Researcher: The target is a ferredoxin-NADP(+) reductase from the Bacteroidota/Chlorobiota group.

Target sequence: MPNLNPERYLRLTLTRRELFTDDVGVLHVEADEPISFTPGQYATLGLAEDDQPRPLLRPYSVIGTPGDTHLEFYLERVDDGQLTSRLWTLQPGATLWMRRKIVGRFVLDTDVQHHVMAATVTGVGPYLSILRTWLDTPTSERRNDRFLLIHGGSYADELGRYRREMAEYATEHNAITYVPTVSRPHEDPSWMGERGRVEDVLRKHWDASGFPLRNTALYTCGHPQMIDKAQGIGARAGLPDDRIHEEKYFVERHTSA

Starting nanobody sequence: EVQLVESGGGLVQPGGSLRLSCAASGFTVSSYTMGWFRQAPGQEREFVALIFGSGGSTDYEDSAKGRFTISRDNAKNTVYLQMNSLKPEDTGVYFCAAARGIAYFDEAYDYWGQGTQVTVSS

Modelled complex:
Amino acid sequence: MPNLNPERYLRLTLTRRELFTDDVGVLHVEADEPISFTPGQYATLGLAEDDQPRPLLRPYSVIGTPGDTHLEFYLERVDDGQLTSRLWTLQPGATLWMRRKIVGRFVLDTDVQHHVMAATVTGVGPYLSILRTWLDTPTSERRNDRFLLIHGGSYADELGRYRREMAEYATEHNAITYVPTVSRPHEDPSWMGERGRVEDVLRKHWDASGFPLRNTALYTCGHPQMIDKAQGIGARAGLPDDRIHEEKYFVERHTSA
Amino acid sequence: EVQLVESGGGLVQPGGSLRLSCAASGFTVSSYTMGWFRQAPGQEREFVALIFGSGGSTDYEDSAKGRFTISRDNAKNTVYLQMNSLKPEDTGVYFCAAARGIAYFDEAYDYWGQGTQVTVSS
Repeated sequence: MPNLNPERYLRLTLTRRELFTDDVGVLHVEADEPISFTPGQYATLGLAEDDQPRPLLRPYSVIGTPGDTHLEFYLERVDDGQLTSRLWTLQPGATLWMRRKIVGRFVLDTDVQHHVMAATVTGVGPYLSILRTWLDTPTSERRNDRFLLIHGGSYADELGRYRREMAEYATEHNAITYVPTVSRPHEDPSWMGERGRVEDVLRKHWDASGFPLRNTALYTCGHPQMIDKAQGIGARAGLPDDRIHEEKYFVERHTSA
Repeated sequence: EVQLVESGGGLVQPGGSLRLSCAASGFTVSSYTMGWFRQAPGQEREFVALIFGSGGSTDYEDSAKGRFTISRDNAKNTVYLQMNSLKPEDTGVYFCAAARGIAYFDEAYDYWGQGTQVTVSS
């Protein structure tokens, strides 16, 4: 066991690697204690180095519910990345390390009730935590929120189990609308859903939602090109700057096509 | 070979200003998150400021907000930290660093400069 400072680092145990594709998947981890965070925040986690005083860590959106010991991290393997190639070789039971301090400002904007959430592939992570927490709140205590999630990838399998999870939320709850979209549908002939990049279909679904401009926030997380274009759409629609939110994680594999 | 070289440090009185420079070679600064960190003796390196490669958005630690400005000149492949209203608490070695995404902790940065000393003394 590496001799890391326990006031700075928390030990995690890998319980499962859930692969959606060869390069896209989910790490399931278990912490030794309940994890406190605000949904939308990210953790900084990775692997210890034998002869180094500090571990090799990278930021990933926390997928889970505050106070739980089980966390999920949705990520892409990058061939020339220092960390993700090593994560793909781990077996269940392996030890990972996480900075105890969980940070980030990409959280639900509670000054509005309508949330347009744009994401490419792994960028959906913050929204998963927000929705899981919102759904876990008793109905009598739950905010009167509405969510439009537009979730894109080049191929449907990159969206994986989270596509099914989000679709189920949308089926069971009128407050949640989920639009998965595939930008290379000619290379995925079984796909029968929306087609195009997130930024290409965002305005259509936003207009159809009827969300009132003065009570709406836009969230963008994922590929930089999608973020830039989606924010332009929000600005041209008349959203104030303080209602347009962005988060850029380690997005080393692009999903735009 | 990737290299980051900081310059512009020095001795300054409280309330003064300094501009730090970080010249990069071996990669394009606009393709990385570029960050500045500060380390006082006996302390860990602490986040000061960052600028994202895509779009050029910036973020700051709380005490730097309103006093420090991170910027970059893509043509010179150089990142700057303009430090105004300096305080004795700002004293330390300032490091430039590069990461392939959002990174508020030093563990997430791949490349580091040697550092430049900033001393704010009354």

Modeller: Every structure and binding effect discussed here is computed rather than measured.

Researcher: Numbering each chain sequentially, the first binder substitution is Asp110Gln, in CDR3. What does it do?

Modeller: The starting design has no reliable pose, so Asp110 has no assignable contacts. Predicted binding is reduced. The variant cannot be placed reliably either, leaving the cause unclear. The starting design remains the template, meaning the best design so far.

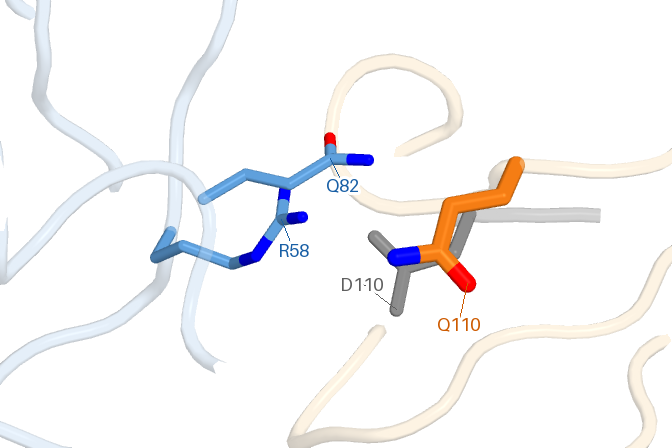
Asp110Gln, with the old side chain in gray, the new one in orange and target Arg58 and Gln82 in blue. In every panel, a dashed line is a polar contact in that particular model; a bond that most other predictions lack is treated as absent in the text.

Researcher: What about Glu107Asp, which shortens an acidic side chain in the same loop?

Modeller: Glu107's partners are equally uncertain, and the predicted effect is negative. There is still no trustworthy pose to explain why, and glutamate stays.

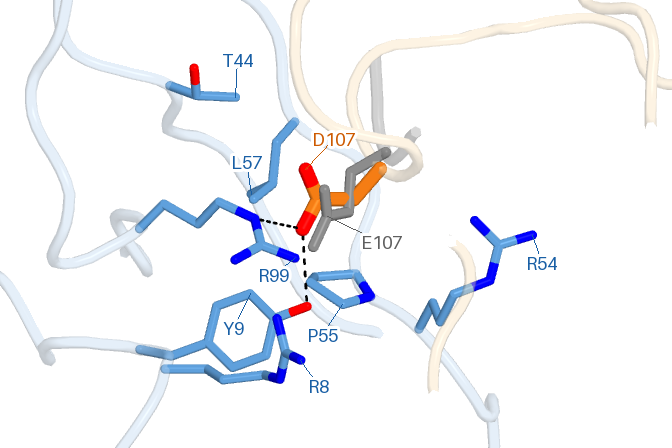
Glu107Asp, with target residues including Tyr9, Arg54 and Arg99.

Researcher: Gly55Phe adds an aromatic side chain to CDR2. How does that fare?

Modeller: Gly55 has no dependable contacts to compare against. Predicted binding is improved, and this variant becomes the template. A defined pose emerges, with Phe55 against target Gln231, Asp241 and Ile244. That packing may contribute, or replacing a flexible glycine may simply help settle the loop.

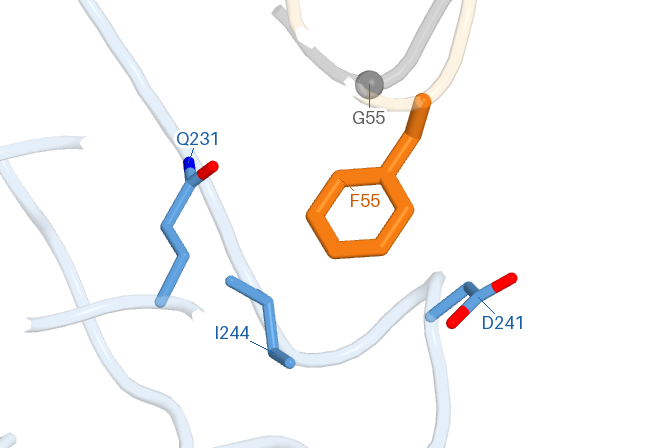
Gly55Phe, with the old binder laid onto the new pose beside target Gln231, Asp241 and Ile244.

Researcher: And removing a hydroxyl from CDR3 with Tyr104Phe?

Modeller: Tyr104 lies against target Tyr42, Val103 and Gly104, and its backbone hydrogen-bonds to Tyr42. The substitution is predicted to be deleterious, and the pose becomes uncertain. This suggests that a polar group suits the position, although the hydroxyl has no modelled bond to the target.

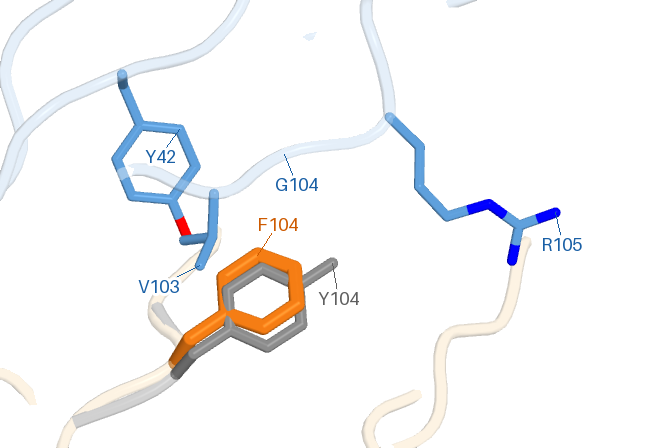
Tyr104Phe, with target Tyr42, Val103, Gly104 and Arg105.

Researcher: Asp106Leu trades a CDR3 charge for a hydrophobic group. What follows?

Modeller: Asp106 forms salt bridges with target Arg54 and Arg99, and its backbone hydrogen-bonds to Arg54. Predicted binding is weaker with leucine, and the binder no longer has a clear placement. Leucine cannot pair with those arginines, which probably accounts for the loss.

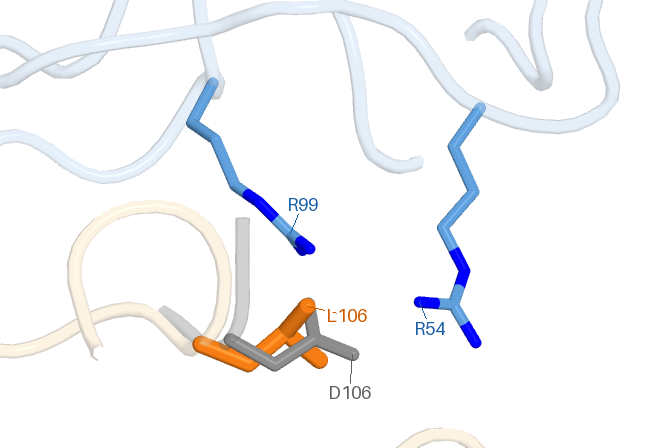
Asp106Leu, with target Arg54 and Arg99.

Researcher: Back in CDR2, what does Phe55Ile do?

Modeller: Phe55 rests on target Gln231, Asp241 and Ile244. Predicted binding is essentially unchanged, so the template keeps phenylalanine. Isoleucine makes no consistent target contact yet does about as well. The earlier gain may therefore owe more to a bulky residue restraining the loop than to the ring's particular contacts.

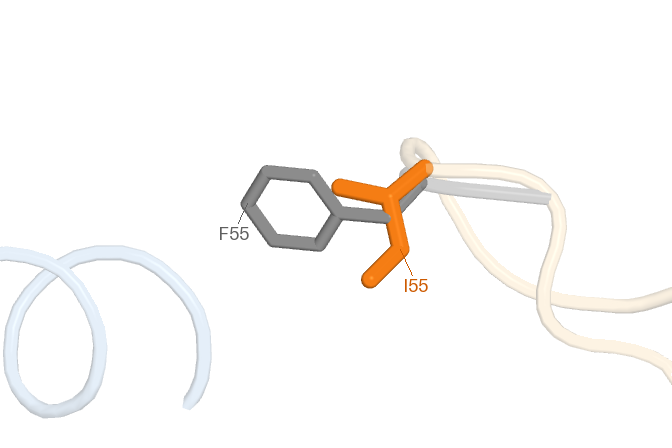
Phe55Ile, with the old binder laid onto the new pose and no target residue close enough to draw.

Researcher: How does Tyr104Gln compare with the template?

Modeller: It replaces the CDR3 ring that touches target Tyr42, Val103 and Gly104. The predicted effect is positive, and Gln104 is carried forward. It keeps the backbone hydrogen bond to Tyr42 but packs only against Val103. Elsewhere, the backbone of binder Ser31 gains a hydrogen bond to target Lys248, and binder Arg45 is no longer close to the like-charged target Arg54. Taken with the phenylalanine result, this suggests that polarity matters more here than a ring, though the shifts elsewhere may also help.

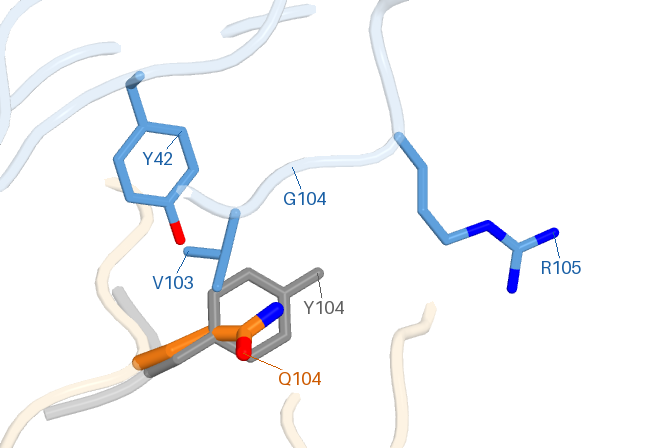
Tyr104Gln, with target Tyr42, Val103, Gly104 and Arg105.

Researcher: What happens to Glu107Asp on this template?

Modeller: Glu107 now has identifiable target partners: salt bridges with Arg54 and Arg99, a hydrogen bond to Tyr9, packing against Pro55 and Leu57, and a backbone hydrogen bond to Arg58. Predicted binding is reduced. Aspartate retains the salt bridges and the Tyr9 and Leu57 contacts, but loses Pro55 and Arg58. Binder Phe105 also leaves target Thr44, and binder Arg45 again approaches target Arg54. With the charge conserved, glutamate's extra reach seems to matter.

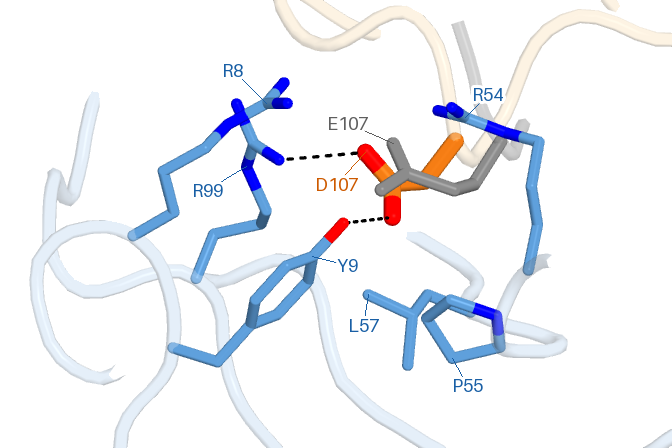
Glu107Asp, with target residues including Tyr9, Arg54, Pro55, Leu57 and Arg99.

Researcher: And Asp110Pro, further along CDR3?

Modeller: In this template, Asp110 makes a salt bridge with target Arg58. Predicted binding is far weaker, and no reliable pose remains. Proline removes the charge, constrains the backbone and lacks an amide hydrogen, so it may disturb the loop's shape as well as the ion pair.

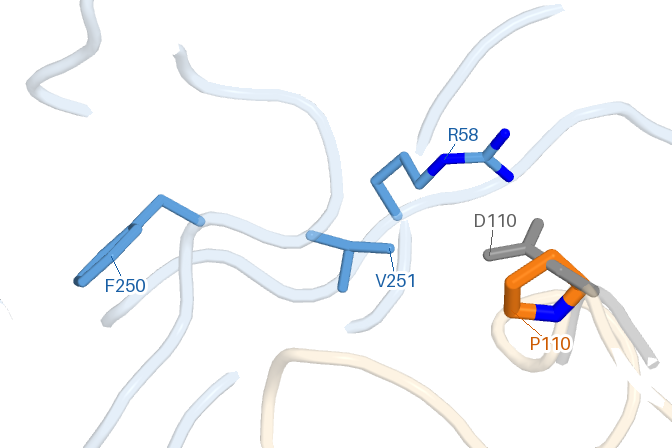
Asp110Pro, with target Arg58, Phe250 and Val251.

Researcher: Phe105Asp puts another acid into CDR3. What is the prediction?

Modeller: Phe105 sits against target Thr44, Arg99, Lys101 and Val103. The substitution is predicted to be deleterious. Aspartate touches and hydrogen-bonds to Thr44 and forms a salt bridge with Arg99, while binder Phe55 gains contact with target Asp241. The packing against Lys101 and Val103 disappears, however, and the new polar bonds apparently cannot replace the ring's broad surface.

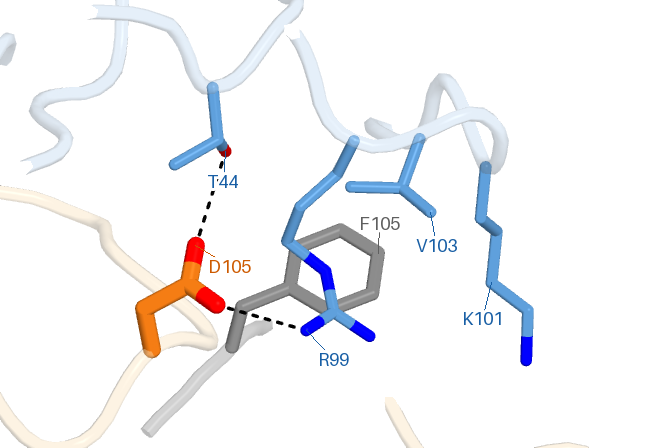
Phe105Asp, with target Thr44, Arg99, Lys101 and Val103.

Researcher: What about Ser57Arg, in CDR2?

Modeller: Ser57 only grazes target Glu246. Predicted binding is stronger, and Arg57 joins the template. It forms salt bridges with target Asp241 and Glu246, and hydrogen-bonds to Gln231 and the backbone of Ile244. A long, positive side chain appears well matched to this acidic patch, enough to outweigh the loss of binder Gln104's backbone bond to target Tyr42.

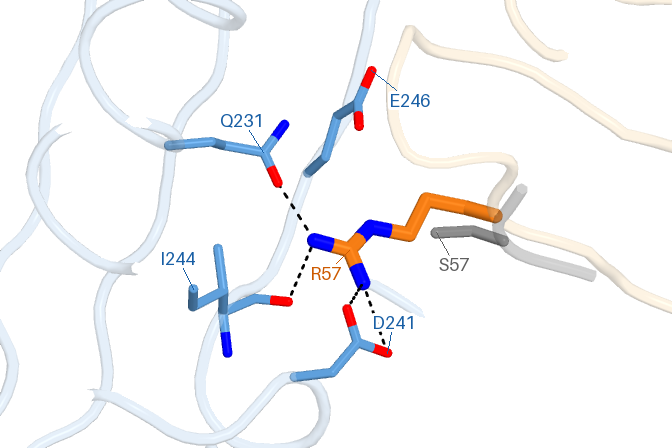
Ser57Arg, with target Gln231, Asp241, Ile244 and Glu246.

Researcher: With Arg57 in place, how does Phe105Asp fare?

Modeller: Here the CDR3 ring contacts target Thr44, Arg99 and Lys101. The predicted effect is strongly negative, and the binder cannot be positioned with confidence. Aspartate falls short on both templates, which supports a role for the ring's packing, but the contacts do not explain the larger penalty here.

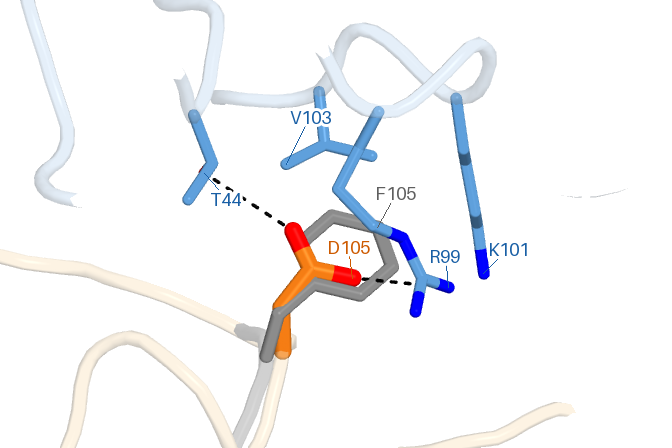
Phe105Asp, with target Thr44, Arg99, Lys101 and Val103.

Researcher: Thr58Trp puts a much larger residue into CDR2. What does it do?

Modeller: Thr58 hydrogen-bonds through its backbone to target Arg105. Tryptophan is predicted to be beneficial and enters the template. It preserves that bond and adds packing against Arg105, while binder Arg57 gains packing against target Ile244. The broad indole probably offers the target arginine a surface that threonine is too small to provide.

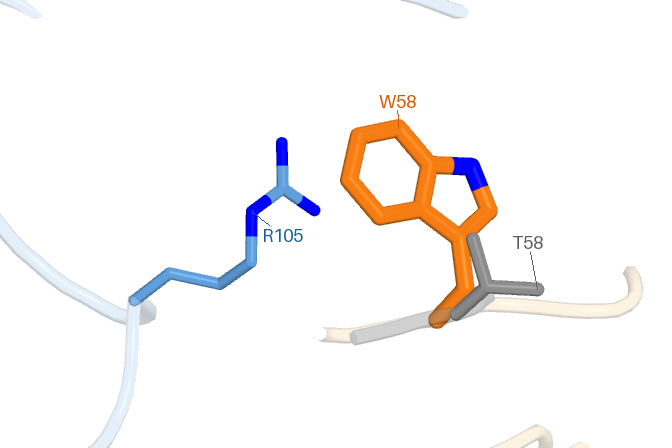
Thr58Trp, with target Arg105.

Researcher: And tryptophan in CDR3, with Arg100Trp?

Modeller: Arg100 touches target Val251 and Arg253 and shares a backbone-to-backbone hydrogen bond with Val251. The substitution is predicted to be roughly neutral, so arginine stays. Tryptophan contacts only Arg253, and binder Ile102 exchanges its backbone bond with target Lys248 for packing against it. The altered packing may offset the lost bonds.

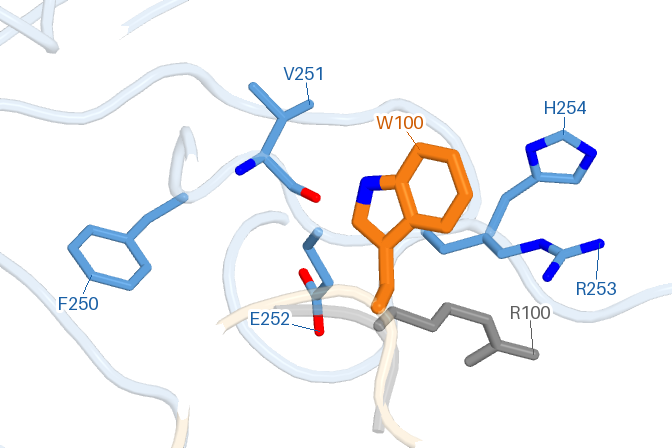
Arg100Trp, with target residues including Phe250, Val251 and Arg253.

Researcher: What does Tyr32Arg do in CDR1?

Modeller: Tyr32 has no persistent contact with the target. Predicted binding is reduced, so tyrosine is retained. Arginine finds no regular partner either, and the contacts leave this result unexplained.

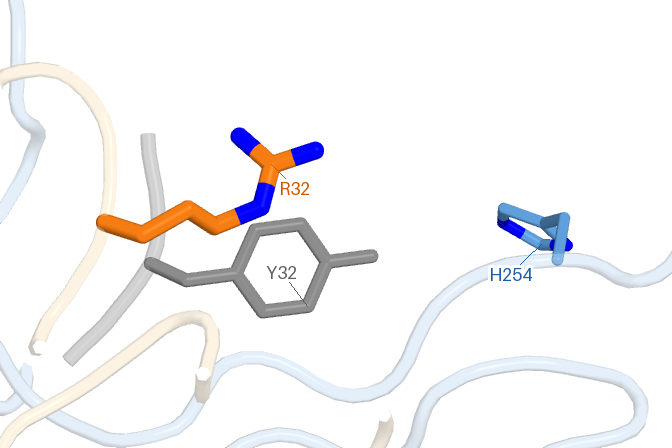
Tyr32Arg, with target His254.

Researcher: Which design comes out best overall?

Modeller: The one carrying Gly55Phe+Ser57Arg+Thr58Trp+Tyr104Gln. Its predicted binding is far stronger than the starting design's, and its interface is modelled with confidence.

Final sequence: EVQLVESGGGLVQPGGSLRLSCAASGFTVSSYTMGWFRQAPGQEREFVALIFGSFGRWDYEDSAKGRFTISRDNAKNTVYLQMNSLKPEDTGVYFCAAARGIAQFDEAYDYWGQGTQVTVSS

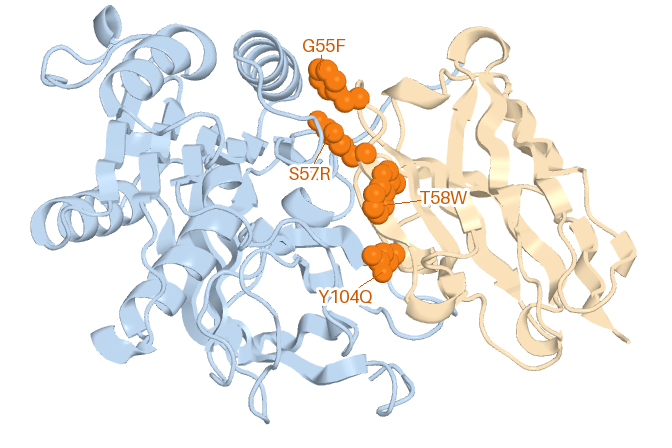
The whole final complex, with the target in pale blue, the binder in pale orange and the side chains that differ from the start as orange spheres.

Researcher: What does this target want from a binder?

Modeller: The predictions favor matching charge patch by patch. In CDR3, that means acidic Asp106 and the longer Glu107 facing target Arg54 and Arg99. Aspartate is also favored at binder position 110, which pairs with target Arg58 in an intermediate template. In CDR2, it means a long, positive Arg57 reaching target Asp241 and Glu246.

They also favor aromatic packing from binder Phe105 against target Thr44 and Arg99, and from binder Trp58 against target Arg105. Binder position 104 does best with polar glutamine among the residues tried. Position 55 accepts either phenylalanine or isoleucine in place of glycine, and position 100 tolerates arginine or tryptophan.

The predictions argue against shortening the binder's Glu107, replacing the acids at 106 or 110, or placing phenylalanine at 104 or arginine at 32. They also disfavor trading the ring at 105 for aspartate, even when that creates a salt bridge.